Student: The target is a hemerythrin-like domain-containing protein from Actinomycetota: MTNQIDAIELLLRDHRLIDGLAERLDAADDPAEIRHLFLRIVEELAAHEAAEHEVVFPAFRAALEKTDDTLAQCIGEHEELNELLDEMRSLAPDCFGFTKRGSALLLDVKAHFLREEESVFADMRASFSPDELLRLGSRALAAKQHSPAFPDDHPHIAVDR

The starting minibinder is: MSRRRRRRRLFLLLFSDDPEDRRRGYRLFFKLIFEFLNRINLALKELAFSIKDPDARDAFRAEVKEAKDYFFDALEEIYEALEAAA

This is the structural model for those sequences.
């Protein structure tokens, strides 16, 4: 099949999509639109983190040296973002608490994605062959497709674990 | 022009005779404050990376968090008072 996408390109598409959703969330005033955008962000981020935790981070750790500090920081940032989303899930879409957290979410997710792009993704592009990245892309896409989109009222997004 | 337009819209809402417009104005005003404080917080998180001693870095992060939480708690009390007065 010639439709393959390399893992880094797949993840970069996620970054642009989620950044855009967070920007739209921050700009929206209508509560129904805010909730829709928020739930889209939860779904897209959960799938993105599943691909990273199940496929991309293990490959990065196995192929490269001195990865522990970088991965610990990225994983910690996933935990912080997931906690923020969990807190927002139970709040009214335009109340003080949701609005405060939505403003933080926009900036925190952008900073997190920049870190991944400048560290993990850059190092993998420098170290992996195009064919290896395509094979990882197929696995990453599969991980995204099997991710639970919406943990119910509990705090677990698929990648949180 | 969007910045000048945002400020003009905010003034119109805050001084509207319609209480719902005033509440929307309060929310927009607090979004501006949140944006400023969150940009400061993110810059301080980046500065924490330059602190090599893990204990000193953790202490710095805790102080930033405490100050941020204090400001947001105060802002929430003000917001609730404004909502109740509308």
């Amino acid at each position: 099949m010639t439709n393959q996408i390399d893992a880094i390109e797949l993840l970069l598409r996620d970054h642009r999509l989620i950044d855009g959703l967070a920007e739209r969330l921050d700009a929206a005033d209508d509560p129904a639109e805010i909730r829709h955008l928020f739930l889209r962000i939860v779904e897209e981020l959960a799938a993105h983190e599943a691909a990273e935790h199940e496929v991309v981070f293990p490959a990065f750790r196995a192929a490269l040296e001195k990865t522990d500090d970088t991965l610990a920081q990225c994983i910690g940032e996933h935990e912080e973002l997931n906690e923020l989303l969990d807190e927002m899930r139970s709040l009214a879409p335009d109340c003080f608490g949701f609005t405060k957290r939505g403003s933080a979410l926009l900036l925190d997710v952008k900073a997190h994605f920049l870190r991944e792009e400048e560290s993990v993704f850059a190092d993998m592009r420098a170290s992996f062959s195009p064919d290896e990245l395509l094979r990882l892309g197929s696995r990453a896409l599969a991980a995204k497709q099997h991710s639970p989109a919406f943990p119910d009222d509990h705090p677990h997004i698929a990648v949180d674990r | 022009m969007s910045r000048r337009r945002r400020r003009r819209r905010l003034f119109l809402l805050l001084f509207s005779d319609d209480p719902e417009d005033r509440r929307r104005g309060y929310r927009l005003f607090f979004k501006l404050i949140f944006e400023f404080l969150n940009r400061i917080n993110l810059a301080l998180k980046e500065l924490a990376f330059s602190i090599k001693d893990p204990d000193a870095r953790d202490a710095f992060r805790a102080e930033v968090k405490e100050a941020k939480d204090y400001f947001f708690d105060a802002l929430e009390e003000i917001y609730e008072a404004l909502e109740a007065a509308a």

Tutor: Every structure and binding outcome here is a prediction from a modeled interface, not a measurement.

Student: What does Phe30Val, in the binder's second helix, do?

Tutor: Computed binding goes down sharply. In the parent, the best design so far, Phe30 rests against the target's Phe96, whereas the valine variant cannot be placed reliably on the target. A short, branched side chain probably cannot replace the contact between two aromatic rings. Phe30 stays.

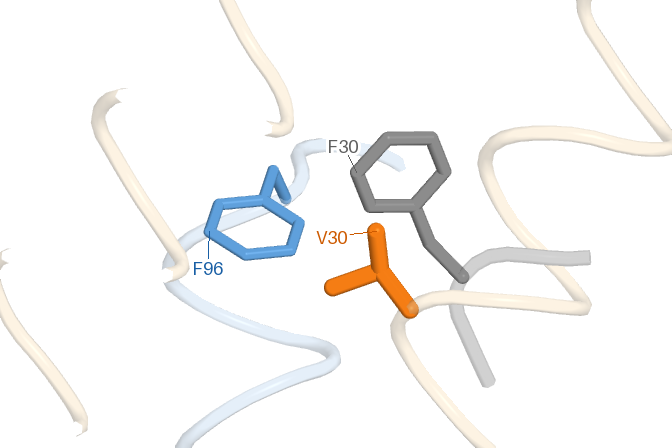
Phe30Val is shown with the old side chain in gray, the new one in orange and the target's Phe96 in blue. In every panel, a dashed line is a polar contact in that particular model; the text counts only contacts that most of the models share.

Student: What about its neighbor, with Lys31Phe?

Tutor: That substitution is predicted to diminish binding and is dropped. Lys31 forms a salt bridge with the target's Asp29, hydrogen-bonds to the backbone of Asp26 and Ala28, and lies against Thr99. With phenylalanine, the binder's placement becomes uncertain. A bulky, nonpolar ring may be a poor match for this polar patch.

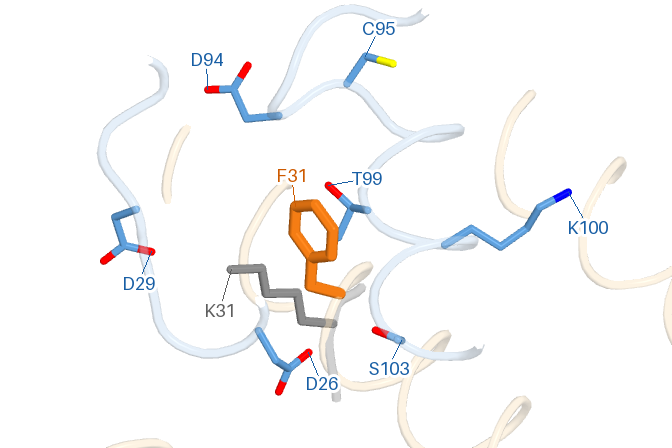
Lys31Phe is laid onto the parent's pose, near target residues including Asp26, Asp29 and Thr99.

Student: How do Phe30Ile and Phe34Asp fare together?

Tutor: Computed binding goes far down, so the parent stands. Both original rings touch the target's Phe96, and Phe34 also reaches its Thr99 and Lys100. No dependable arrangement emerges for the variant. Removing both rings and putting a charge beside a hydrophobic residue is plausibly costly, though the two effects cannot be separated.

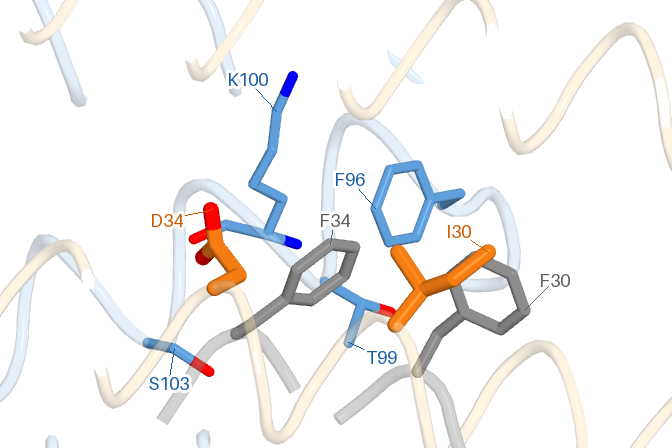
Phe30Ile and Phe34Asp appear with the target's Phe96, Thr99, Lys100 and Ser103.

Student: And Glu46Ser, farther along the second helix?

Tutor: It is predicted to diminish binding. Glu46 pairs with the target's Arg115, and serine has neither the charge nor the length to make that salt bridge. This is a likely cause, although the variant's modeled complex is too uncertain to confirm it. The glutamate is kept.

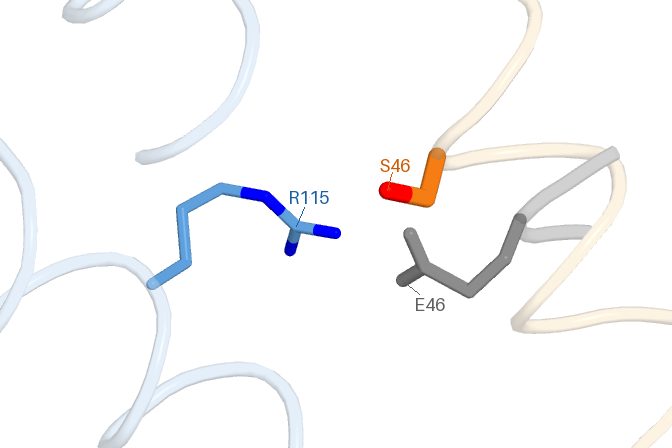
Glu46Ser is shown beside the target's Arg115.

Student: What happens with Leu28Ala in the second helix and Phe72Met in the third?

Tutor: Computed binding is essentially unchanged. Position 28 has no lasting contact with the target as either residue. Methionine at 72 leans on the target's Lys100 as phenylalanine does, suggesting that a flexible nonpolar chain can serve there. The binder's Arg27 also gains a hydrogen bond to the target's Thr99. Neither substitution is carried forward.

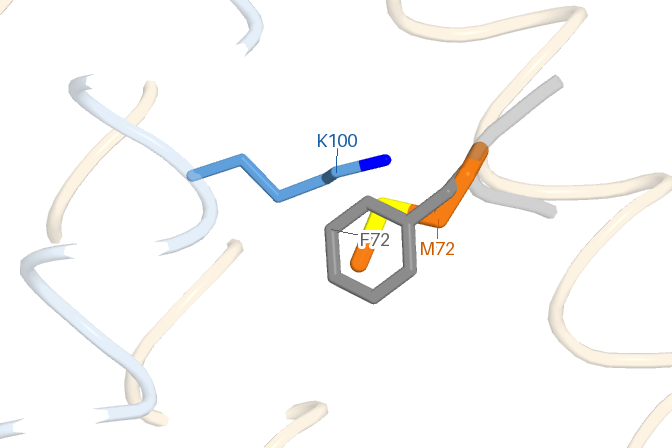
Phe72Met is drawn with the target's Lys100.

Student: What comes of pairing Asn38Val with Phe49Tyr, both in the second helix?

Tutor: The pair is predicted to diminish binding greatly and is discarded. In the parent, Asn38 sits against the target's Ala104, and Phe49 against its Gln73. The variant has no trustworthy placement. Valine removes a polar amide and branches close to the helix backbone, while tyrosine adds a hydroxyl, but neither can be singled out as the cause.

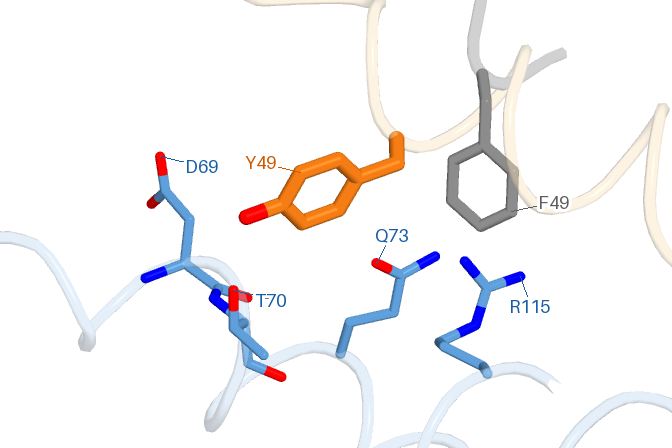
Phe49Tyr appears with the target's Asp69, Thr70, Gln73 and Arg115.

Student: What does Tyr79Met do in the third helix?

Tutor: Computed binding goes down steeply. Tyr79 joins the binder's Phe30, Phe34 and Leu75 around the target's Phe96, and with methionine it is unclear how the binder sits at all. Hydrophobicity alone seems insufficient here, perhaps because a flexible chain lacks the ring's broad, rigid face. Tyr79 remains.

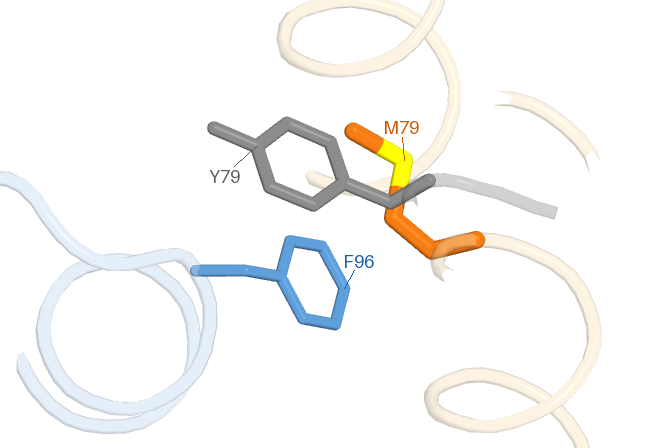
Tyr79Met is shown next to the target's Phe96.

Student: How about Glu35Val, back in the second helix?

Tutor: This one is predicted to diminish binding and is not kept. Glu35 only grazes the target's Leu107, and valine brushes both Ser103 and Leu107. Elsewhere, the binder gains salt bridges to the target's Asp26 and Lys100 and a hydrogen bond to the Asp94 backbone. However, its Phe34 and Leu75 lose contact with the target's Thr99 and Phe96, respectively. The added polar contacts may not make up for that lost packing.

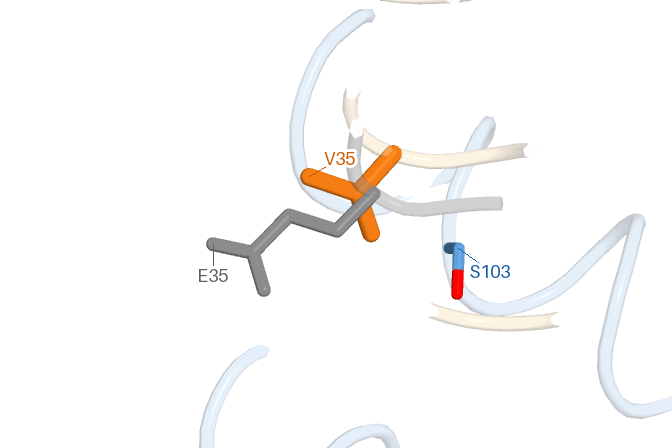
Glu35Val is drawn with the target's Ser103.

Student: And if position 79 takes a valine, in Tyr79Val?

Tutor: Computed binding goes down, though less than with methionine. Valine still touches the target's Phe96, but the binder's Leu75 no longer does, and its Phe34 parts from the target's Thr99. A salt bridge appears between binder Glu76 and target Lys100. Both replacements suggest that tyrosine's ring supports this cluster better than an aliphatic chain, and the parent keeps it.

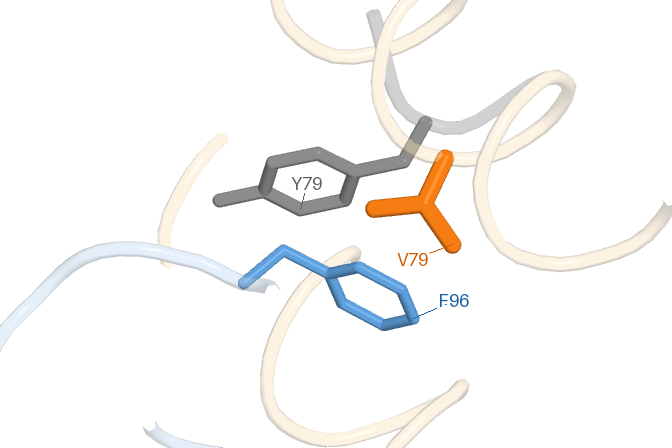
Tyr79Val appears beside the target's Phe96.

Student: What is the effect of Phe49Glu?

Tutor: Predicted binding holds about level. Where phenylalanine lies against the target's Gln73, glutamate hydrogen-bonds to it and forms a salt bridge with Arg115. Meanwhile, the binder's Glu46 loses its own bridge to that arginine. One acid apparently takes over from the other with little net benefit, so the parent is unchanged.

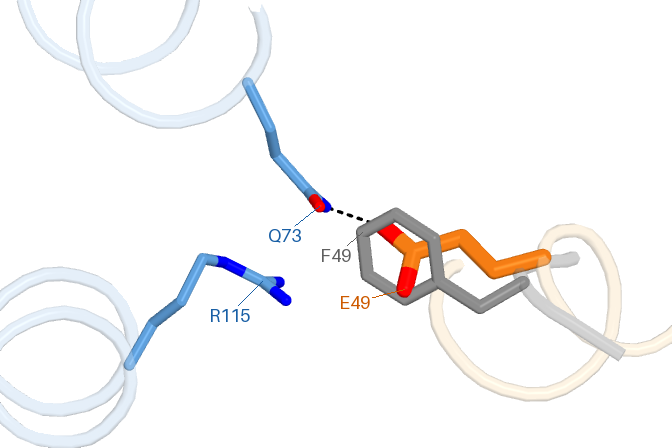
Phe49Glu is shown with the target's Gln73 and Arg115.

Student: What about Phe34His with Leu42Phe, both in the second helix?

Tutor: Together they send computed binding far down, and neither is retained. The parent's Phe34 meets the target's Phe96, Thr99 and Lys100, while its Leu42 fits against Leu107 and Ala111 on the target. The variant yields no convincing complex. Histidine may be too polar for the first site, or phenylalanine too large for the second, or both.

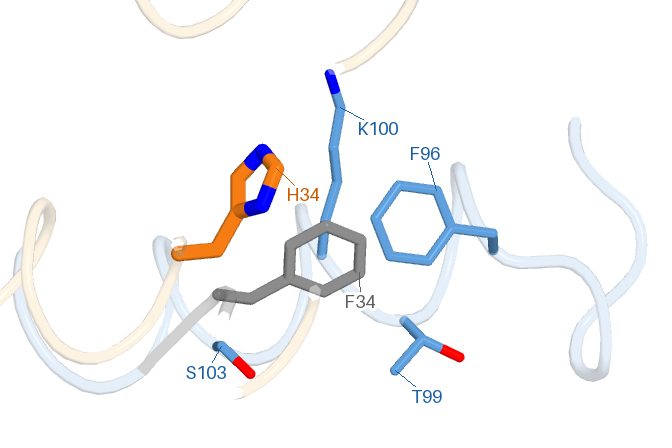
Phe34His is drawn with the target's Phe96, Thr99, Lys100 and Ser103.

Student: How does Phe49Trp do alongside Lys52Ala, in the loop after that helix?

Tutor: The pair is predicted to boost binding, and this variant becomes the parent. Tryptophan keeps the contact with the target's Gln73 and extends to Ala72, while position 52 has no persistent contact before or after. The larger ring plausibly covers more of the target helix, but its contribution is not isolated.

Contacts shift elsewhere too. The binder's Arg27 picks up the target's Phe96 and Thr99, and its Lys31 bridges to Asp26. Binder residues Arg9, Phe34 and Phe72 let go of the target's Asp29, Thr99 and Lys100, respectively.

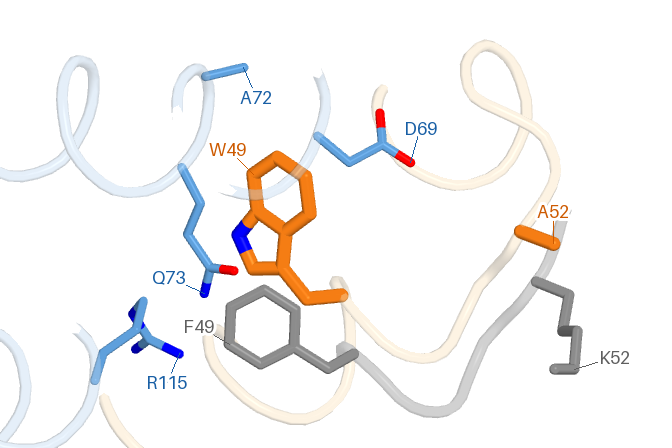
Phe49Trp and Lys52Ala appear with the target's Asp69, Ala72, Gln73 and Arg115.

Student: On that parent, what does Arg27Tyr do in the second helix?

Tutor: Computed binding goes up, and the substitution is carried forward. Arginine touches the target's Phe96 and hydrogen-bonds to Thr99 and the Asp94 backbone. Tyrosine keeps only the Phe96 contact, which suggests that another aromatic partner for that ring is worth more than those bonds. Other changes may help: binder Lys45 gains a salt bridge to target Asp108, binder Glu76 hydrogen-bonds to the target's Gly97 backbone, and binder Glu35 is no longer close to the like-charged Asp26 of the target.

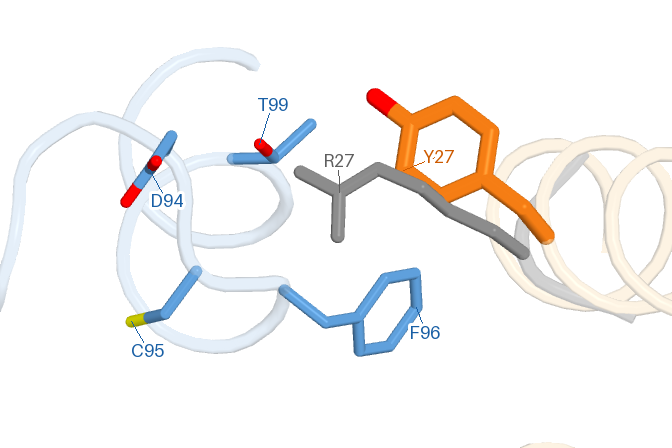
Arg27Tyr is shown with the target's Asp94, Cys95, Phe96 and Thr99.

Student: And Lys31Gly, one helical turn along?

Tutor: It is predicted to boost binding, giving a new parent. By this stage Lys31 merely rests on the target's Thr99, and glycine just skims Phe96 and Lys100. The binder's Leu42 and Lys45 gain contacts with the target's Asp108 and Glu80, respectively, and its Arg61 hydrogen-bonds to the target's Gly76 backbone. Binder Glu76 loses its links to Gly97 and Lys100.

Glycine usually destabilizes helices, and its own contacts do not explain the gain. Removing bulk may let the binder settle differently, which would fit the poorer result for phenylalanine here, although that comes from a different parent.

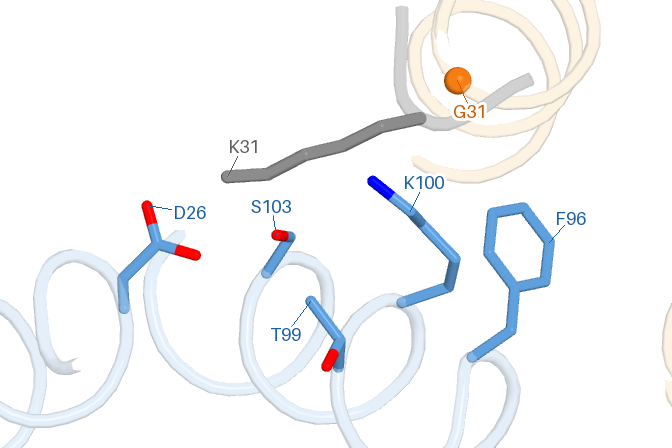
Lys31Gly is drawn with target residues including Phe96, Thr99 and Lys100.

Student: What follows from Phe34Leu?

Tutor: Computed binding goes down, so Phe34 stays. Leucine meets the same target residues, Phe96 and Lys100, while farther away the binder's Arg61 loses a salt bridge to the target's Glu79. Having the same neighbors need not mean fitting them equally well, and the flat ring probably fills this space better.

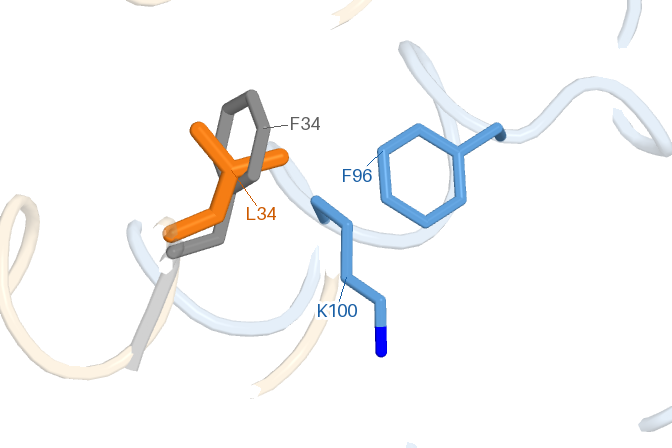
Phe34Leu appears beside the target's Phe96 and Lys100.

Student: What about Arg9Leu in the first helix with Lys45Ile in the second?

Tutor: That combination is predicted to diminish binding severely and is set aside. Neither arginine nor leucine at position 9 engages the target consistently here. Isoleucine at 45 still touches the target's Glu80 but cannot make lysine's salt bridge to Asp108. Losing a positive charge between two acids is the likelier explanation, though an effect of Arg9Leu cannot be excluded.

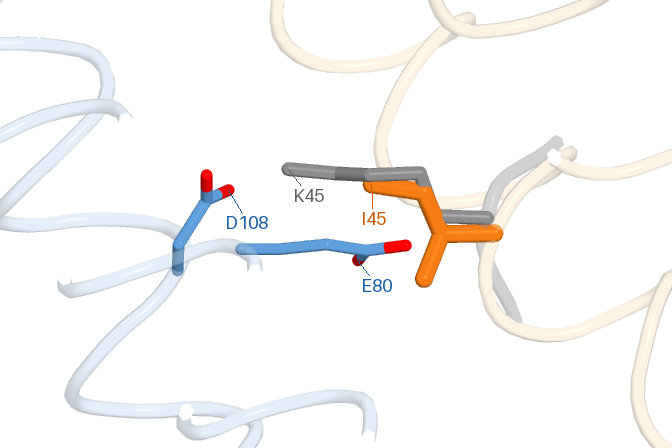
Lys45Ile is shown with the target's Glu80 and Asp108.

Student: Which design comes out best overall?

Tutor: The one carrying Arg27Tyr, Lys31Gly, Phe49Trp and Lys52Ala. Its computed binding is far above that of the starting design, and its interface is modeled with confidence.

Its sequence is: MSRRRRRRRLFLLLFSDDPEDRRRGYYLFFGLIFEFLNRINLALKELAWSIADPDARDAFRAEVKEAKDYFFDALEEIYEALEAAA

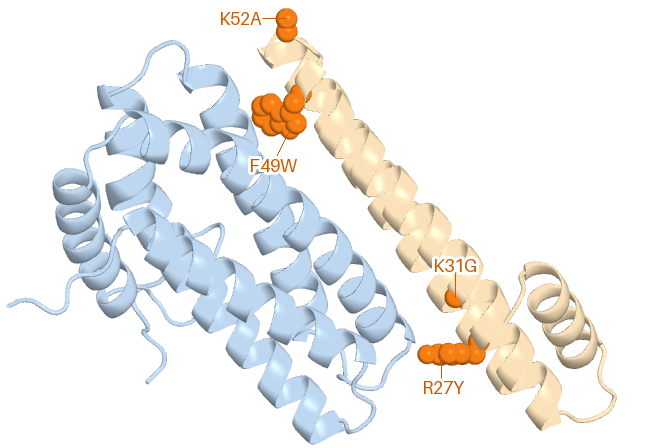
The whole final complex shows the target in pale blue and the binder in pale orange, with side chains that differ from the start as orange spheres.

Student: So what does this target want from a binder?

Tutor: The predictions favor aromatic rings around the target's Phe96, supplied by the binder's Tyr27, Phe30, Phe34 and Tyr79. Along the second helix, the best design sets Asn38 against the target's Lys100 and Ala104, Leu42 against its Leu107, Asp108 and Ala111, and a broad Trp49 ring over its Ala72, Gln73 and Gly76. Support for those three choices comes only from paired substitutions.

They also favor complementary charges: a positive side chain at binder position 45 for the target's Asp108, and an acid at 46 for its Arg115. In the final model, the third helix adds salt bridges from Arg61 to the target's Glu79 and Glu80, from Lys68 to its Glu87, and from Asp73 and Glu76 to its Arg101, though no variant tests these directly.

At binder position 31, the predictions favor glycine and disfavor a bulky ring. They argue against valine at 35, against leaving the target's Asp108 or Arg115 without a charged partner, and most consistently against trading the rings around Phe96 for aliphatic or more polar side chains.